Scientist: A phenylalanine on a loop of the target, bacterial 1,4-alpha-glucan branching enzyme, sits against this antibody Fv's heavy chain.

The target sequence is: MAEGKTTVDHDAIRKWVESRGGSPSRVKGTGGKSDAGLLRVDFGPAEEGLEKISWTEFFETFERNKLAFLYQDEDDSRFNKLIRRDGK

The starting Fv is: VH: QVQLQQSGPRLVRPSQTLSLTCAISGDSVSNNQYFWSWIRQSPSRGLEWLGRTLVGSSTLNDYAVSVKSRITVNPDTSRNQFTLQLNSVTPEDTALYYCARSPAVNGDVGFAYWGQGTLVTVSS VL: QSALTQPASVSGSPGQSITISCTGTSSEMGPDSAVSWYQQHPDKAPKVLLYDIVRRASGVSSRFSGSKSGNTASLTISGLQAEDQADYHCSSDTNDLAIVFGGGTKLTVL

Computed backbone of the complex, before any changes:
Amino acid sequence: MAEGKTTVDHDAIRKWVESRGGSPSRVKGTGGKSDAGLLRVDFGPAEEGLEKISWTEFFETFERNKLAFLYQDEDDSRFNKLIRRDGK
Amino acid sequence: QVQLQQSGPRLVRPSQTLSLTCAISGDSVSNNQYFWSWIRQSPSRGLEWLGRTLVGSSTLNDYAVSVKSRITVNPDTSRNQFTLQLNSVTPEDTALYYCARSPAVNGDVGFAYWGQGTLVTVSS
Amino acid sequence: QSALTQPASVSGSPGQSITISCTGTSSEMGPDSAVSWYQQHPDKAPKVLLYDIVRRASGVSSRFSGSKSGNTASLTISGLQAEDQADYHCSSDTNDLAIVFGGGTKLTVL
């Protein structure tokens, strides 16, 4: 199994992302009234296909979809992945 | 500009170990922004991702379930390359083998850079 | 061997649009799974067309577009051209930290 950390702690996620210059985003054209869409972290510069969203929107969808944040907590690593909490 | 150059044998006997090398230019195998993968292709199974490595203070390795008991992917920072070792091969391992690079950032799993391919035949 | 399900073949005439589907289990195609699409001409390595479902790789024509609904992703090629005749593969970044490819689709342009 690869060495990484998994968390559902919103503050830990925000801190890890922002310390690396990242921001909460979604895949453009996804999302609706009750869901922000396919969640991503955007480390810039501005990329076609991603739209910035607020951390509030990010974490609302994160909790609704029962996601967890897998990340590498080393140096300047940007490796992250959203996974389901139940592993299904 | 990144280039991946493969080398290794084209014929391997059943039960032996298949070893392939992917040499990197224009980037470093220790660049922690990228995964370095091995992928194979056969007429019967199409494209099949085998495994990958991400080099950092702690190295991450992920392997496909179908080969997990037999595979090792090893980065070599001194030679700027990474290797595939696949143990106990059978004729079912006959395939065109590729190395490839993909970003480690969530959502970006696109393999934009591929080696030239190495056709490996497993036969007695 | 587990693979994402694609149609074996699809055909279309020049100028038409076609869609190639790619379906997996919930484990293979979760709500945040990224899907990529590759074009492969004979004797060539695959070339990435789309990644993360909708994002075009550098230099790829806007005739190529993607979508995903539930466990099914789709590649749409509009304005078919002769050079689009190739094999097309999808891939998914699974919830189990693995990459799974589809079985491939041969596109014939008639």

What surrounds that ring?

Colleague: That is target F79, surrounded by HC F35, L54, L60 and A104. HC and LC mark the binder's heavy and light chains, each numbered sequentially. All structures and binding effects here are computed estimates, not measurements.

Scientist: With that design as the baseline, would HC G107P tighten or loosen the grip?

Colleague: Loosen it, the prediction says. This CDR-H3 glycine only grazes target R40. Proline packs against it, but HC A104 loses target F79, and hydrogen bonds to target Q72 and L39 disappear. Proline's rigid backbone may suit the loop poorly.

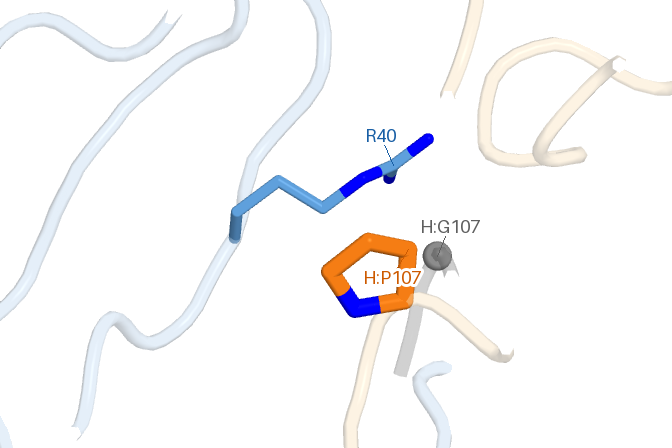
HC G107P beside target R40, with the old side chain gray, the new one orange and the target blue. These views use one predicted model apiece and draw its polar contacts as dashes; the text counts only contacts that most of the models share.

Scientist: Does LC R55N make it bind better?

Colleague: No, predicted binding is worse. The CDR-L2 arginine forms a salt bridge with target E47, hydrogen-bonds to E48's backbone and lies against G49 and L50. Asparagine only bonds to target G49's backbone. LC Y51 picks up target E47, apparently without replacing arginine's charge and reach.

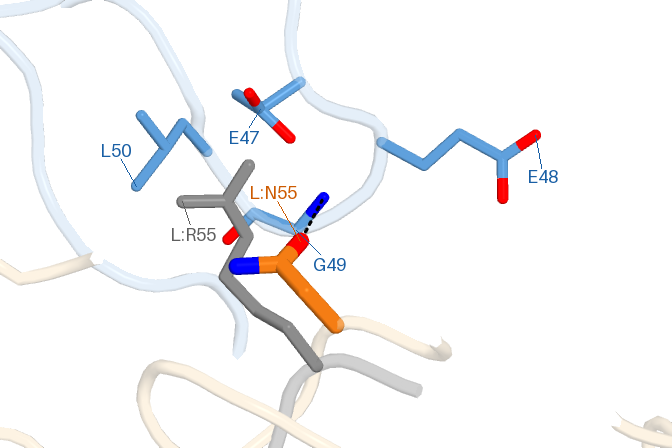
LC R55N with target E47, E48, G49 and L50.

Scientist: Does HC L54I with HC N106G weaken the interaction?

Colleague: Yes, it is expected to. Isoleucine in CDR-H2 still meets target F79, but glycine in CDR-H3 gives up backbone pairing with target N80 and packing against N80 and K81. A floppier loop could explain it, though neither mutation is isolated.

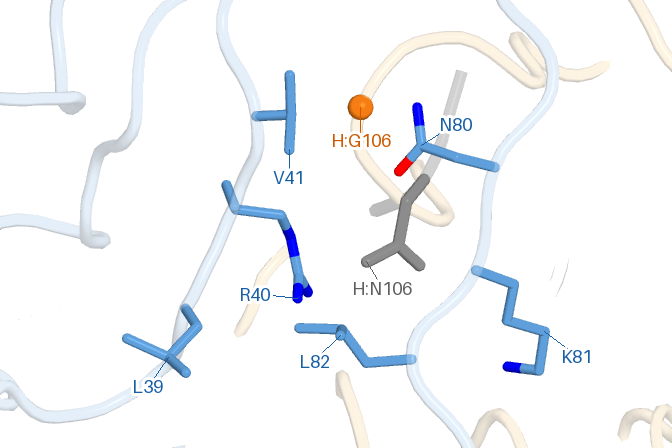
HC N106G with target R40, V41, N80 and K81.

Scientist: What is your best estimate for HC G107F with LC R55Q: stronger, weaker or preserved binding?

Colleague: Weaker, by this estimate. Phenylalanine gains packing against target F79 and K81 and a backbone bond with N80, while glutamine holds only target G49. Losing the salt bridge to target E47 is again a plausible cost, but the mutations' effects are entangled.

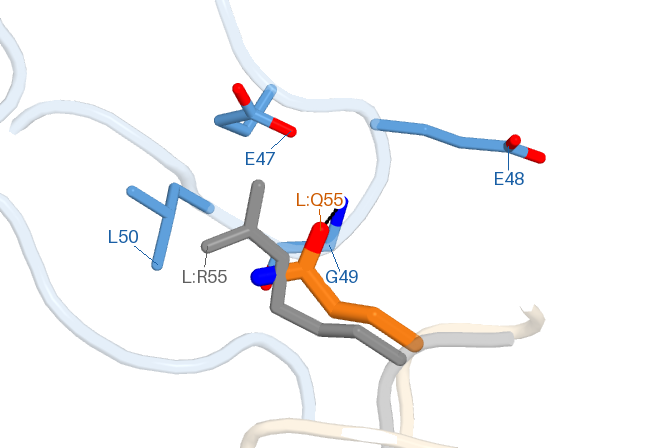
LC R55Q with target E47, E48, G49 and L50.

Scientist: After HC A104W and LC L97D, does binding go down?

Colleague: Yes, predicted binding drops sharply. In the baseline, the alanine touches target F79 and the leucine rests against target L70 and K81. The mutant cannot be placed reliably, so crowding by tryptophan or burial of aspartate's charge remains conjecture.

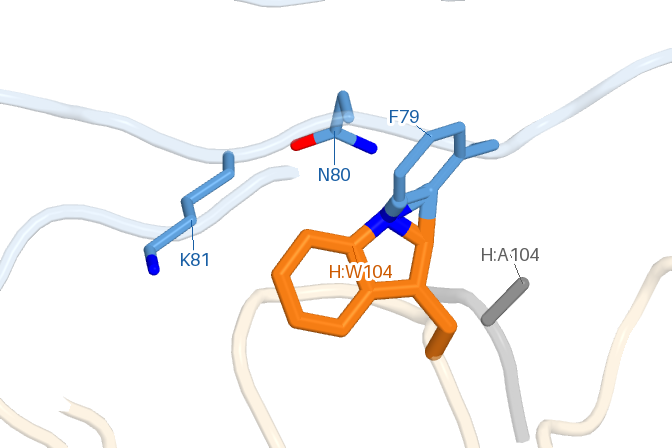
HC A104W with target F79, N80 and K81.

Scientist: Tell me whether LC L97F gains or loses affinity.

Colleague: It loses predicted affinity. The ring in CDR-L3 keeps leucine's contact with target L70 but drops K81, and HC S58 loses its backbone bonds to target Q72 and E74. Shape seems to matter here alongside hydrophobicity.

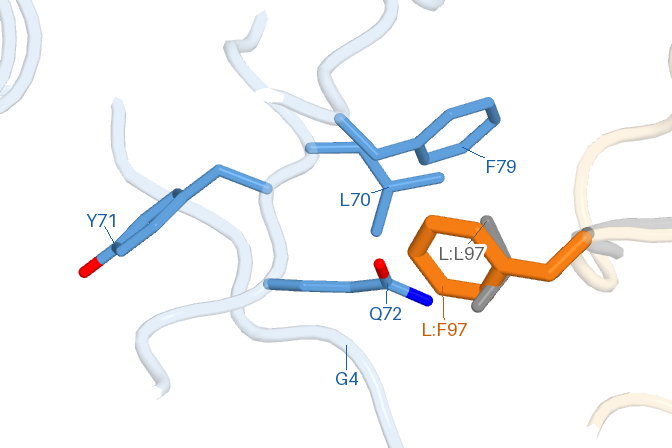
LC L97F near target L70, Q72 and F79, with the old binder laid onto the new pose.

Scientist: Would HC L60R with LC S33W tighten or loosen the grip?

Colleague: Tighten it, as modelled, so this becomes the baseline. Arginine in CDR-H2 preserves leucine's packing against target F79, reaches A2 and bonds to E3's backbone. In CDR-L1, serine hardly reaches target R40, whereas tryptophan lies against target R84. Some LC contacts with target L38, L39 and L82 go, and either mutation could supply the gain.

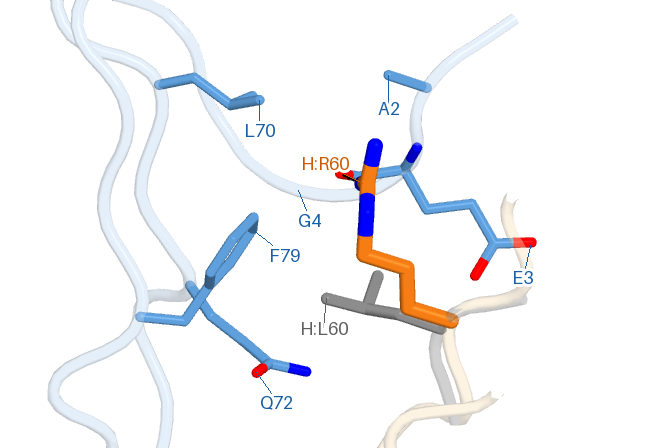
HC L60R with target A2, E3 and F79.

Scientist: Does HC L54F with LC D52I improve binding?

Colleague: No, computed binding is far worse. The leucine touches target F79, and the CDR-L2 aspartate pairs with target R40. Isoleucine cannot make that salt bridge, and phenylalanine might crowd its site, but there is no dependable mutant structure to settle the cause.

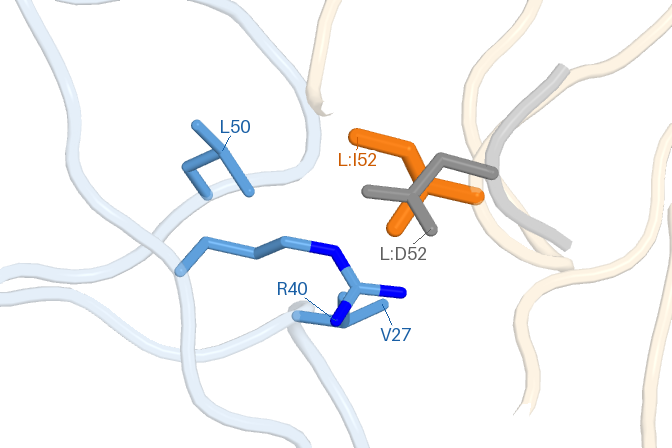
LC D52I near target V27, R40 and L50, with the mutant laid onto the earlier design's pose.

Scientist: Does LC V54W weaken the interaction?

Colleague: Yes, greatly, in the prediction. This CDR-L2 valine just brushes target V27, K28 and G49. Perhaps there is no room for tryptophan, though the mutant's placement is too uncertain to show that.

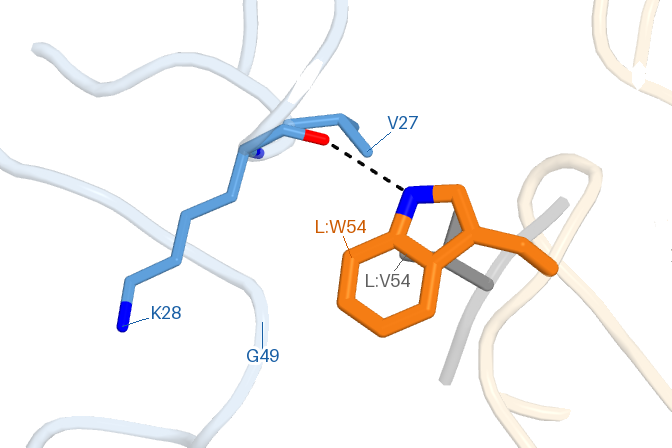
LC V54W with target V27, K28 and G49.

Scientist: What do you estimate for LC I53V with LC N95I?

Colleague: Much weaker binding, by this estimate. Valine settles against target L38, which isoleucine only skims. However, the CDR-L3 asparagine packs against target I83 and K88 and bonds to the backbones of R84 and K88, and its replacement loses all of that. Removing the polar group looks the likelier cost.

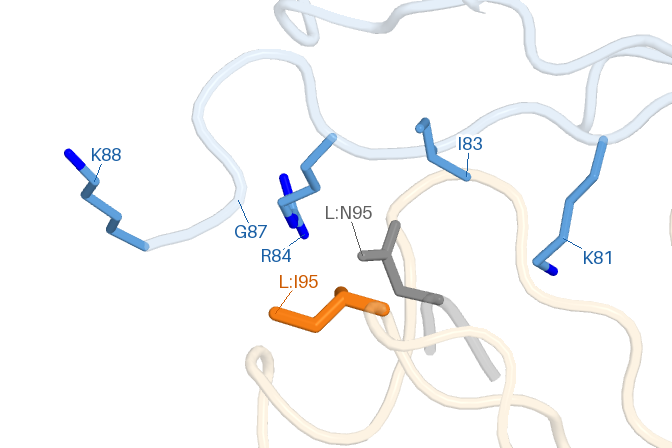
LC N95I with target I83, R84, G87 and K88.

Scientist: After LC N95D, does binding go down?

Colleague: No, predicted binding goes up, and the mutation joins the baseline. Aspartate trades asparagine's contacts for a salt bridge with target R84, suggesting that negative charge suits this spot. LC P31 also gains target L67 and I83, while LC W33 leaves target R84.

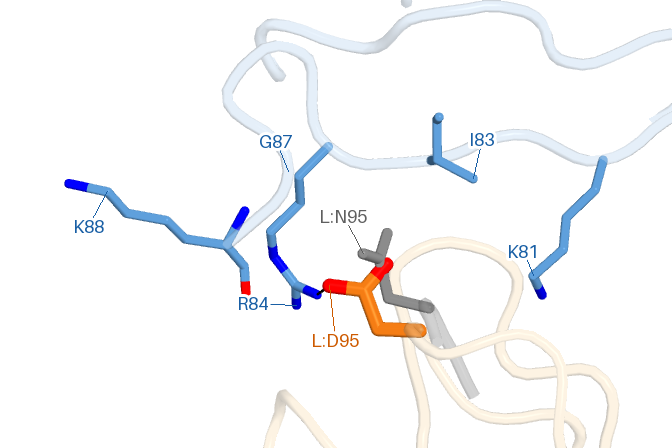
LC N95D with target I83, R84 and K88.

Scientist: Tell me whether LC S26N gains or loses affinity.

Colleague: Neither; predicted affinity is about the same, so the baseline keeps serine. Both residues bond to target R84 through their own CDR-L1 backbone, which probably makes the side chain less important.

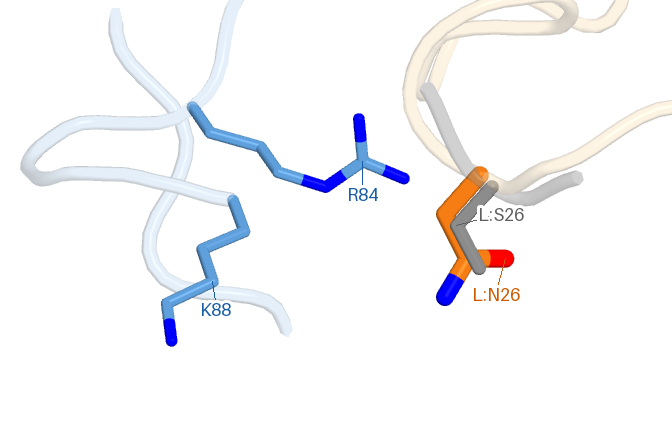
LC S26N with target R84 and K88.

Scientist: Would HC D108S with LC I53V tighten or loosen the grip?

Colleague: Tighten it, by prediction, and both enter the baseline. Valine again improves contact with target L38. HC position 108 has no stable target contact before or after, yet nearby HC N106 shifts its packing from target N80 and K81 toward R40 and bonds to V41's backbone, while HC G107 pairs with target N80. Neither mutation can take sole credit.

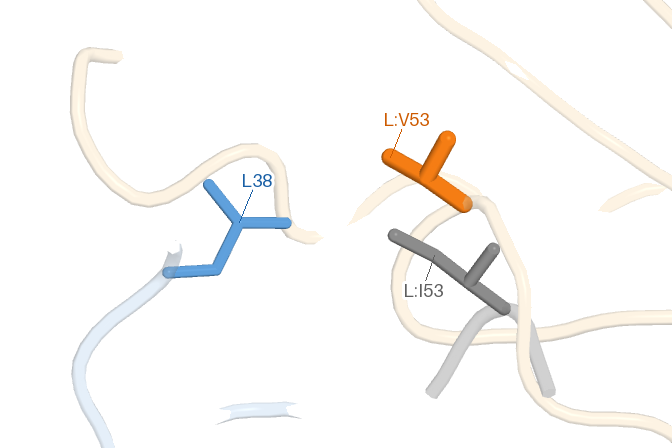
LC I53V with target L38.

Scientist: Does HC N106Y with LC D96F make it bind better?

Colleague: No, it is predicted to bind far worse. Tyrosine bonds to target K81 but lacks asparagine's bonds to the backbones of V41 and N80, and HC G107 loses its pairing too. The LC aspartate has no steady partner, and phenylalanine merely grazes target K88. Disrupted CDR-H3 pairing is a plausible cause.

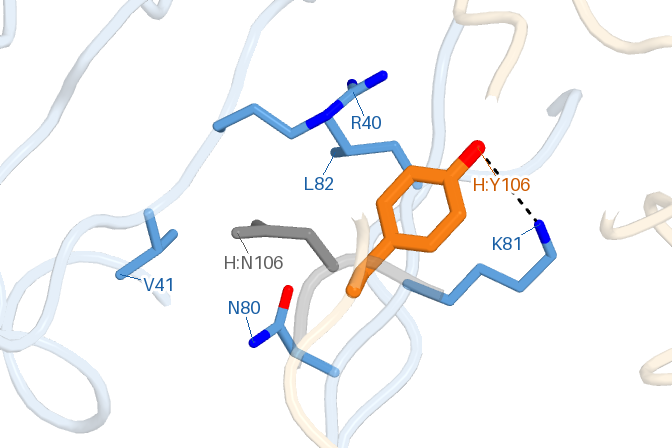
HC N106Y with target R40, V41, N80 and K81.

Scientist: Does HC R60G with LC D95W weaken the interaction?

Colleague: Yes, severely, as computed. Glycine abandons arginine's contact with target F79, and HC L54 loses that ring too. Tryptophan rests against target G87 and K88, giving up aspartate's hold on I83 and R84. Both losses may contribute.

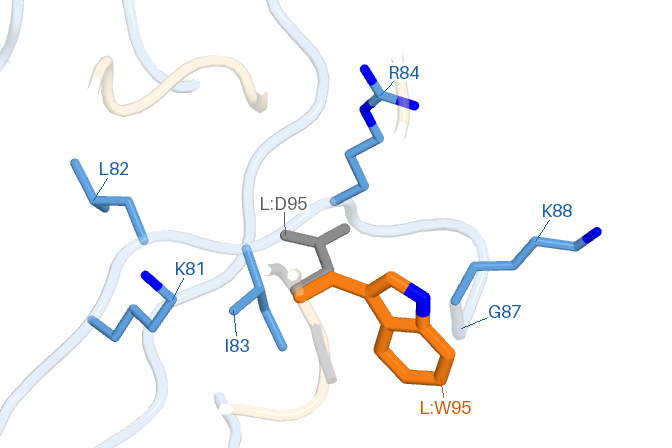
LC D95W with target I83, R84, G87 and K88.

Scientist: Which design comes out best overall?

Colleague: The one carrying HC L60R and D108S with LC S33W, I53V and N95D. It is predicted to bind far better than the start, with a confidently modelled interface.

Its sequence is: VH: QVQLQQSGPRLVRPSQTLSLTCAISGDSVSNNQYFWSWIRQSPSRGLEWLGRTLVGSSTRNDYAVSVKSRITVNPDTSRNQFTLQLNSVTPEDTALYYCARSPAVNGSVGFAYWGQGTLVTVSS VL: QSALTQPASVSGSPGQSITISCTGTSSEMGPDWAVSWYQQHPDKAPKVLLYDVVRRASGVSSRFSGSKSGNTASLTISGLQAEDQADYHCSSDTDDLAIVFGGGTKLTVL

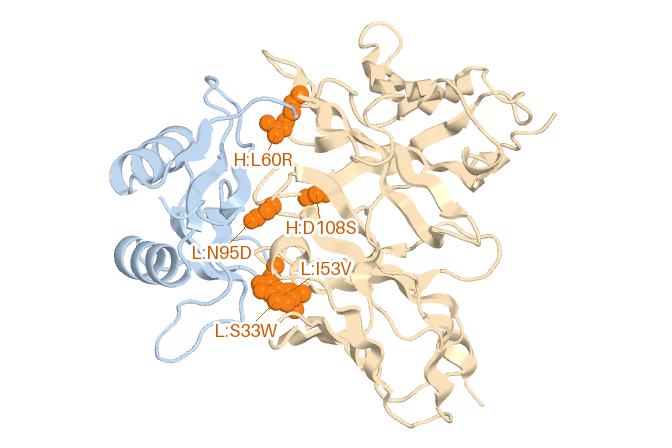
The whole final complex, with the target pale blue, the binder pale orange and side chains that differ from the start as orange spheres.

Scientist: So what does this target want from a binder?

Colleague: The predictions favor enclosing target F79 with nonpolar HC F35, L54 and A104 and a long side chain such as HC R60. They favor asparagine and glycine at HC 106 and 107, whose backbones pair with the target strand at N80.

On the light chain, they favor complementary charges: LC D52 for target R40, LC R55 for target E47, LC D32 and D93 for target K81, and LC D95 for target R84. Nonpolar packing completes the surface, with LC W33 and V53 against target L38 and LC L97 against target L70.

They disfavor proline at HC 107, a short neutral residue at LC 55, tryptophan at LC 54 and phenylalanine at LC 97. Paired mutations also caution, less specifically, against replacing HC N106 or LC D52, enlarging HC A104, or making LC 95 hydrophobic.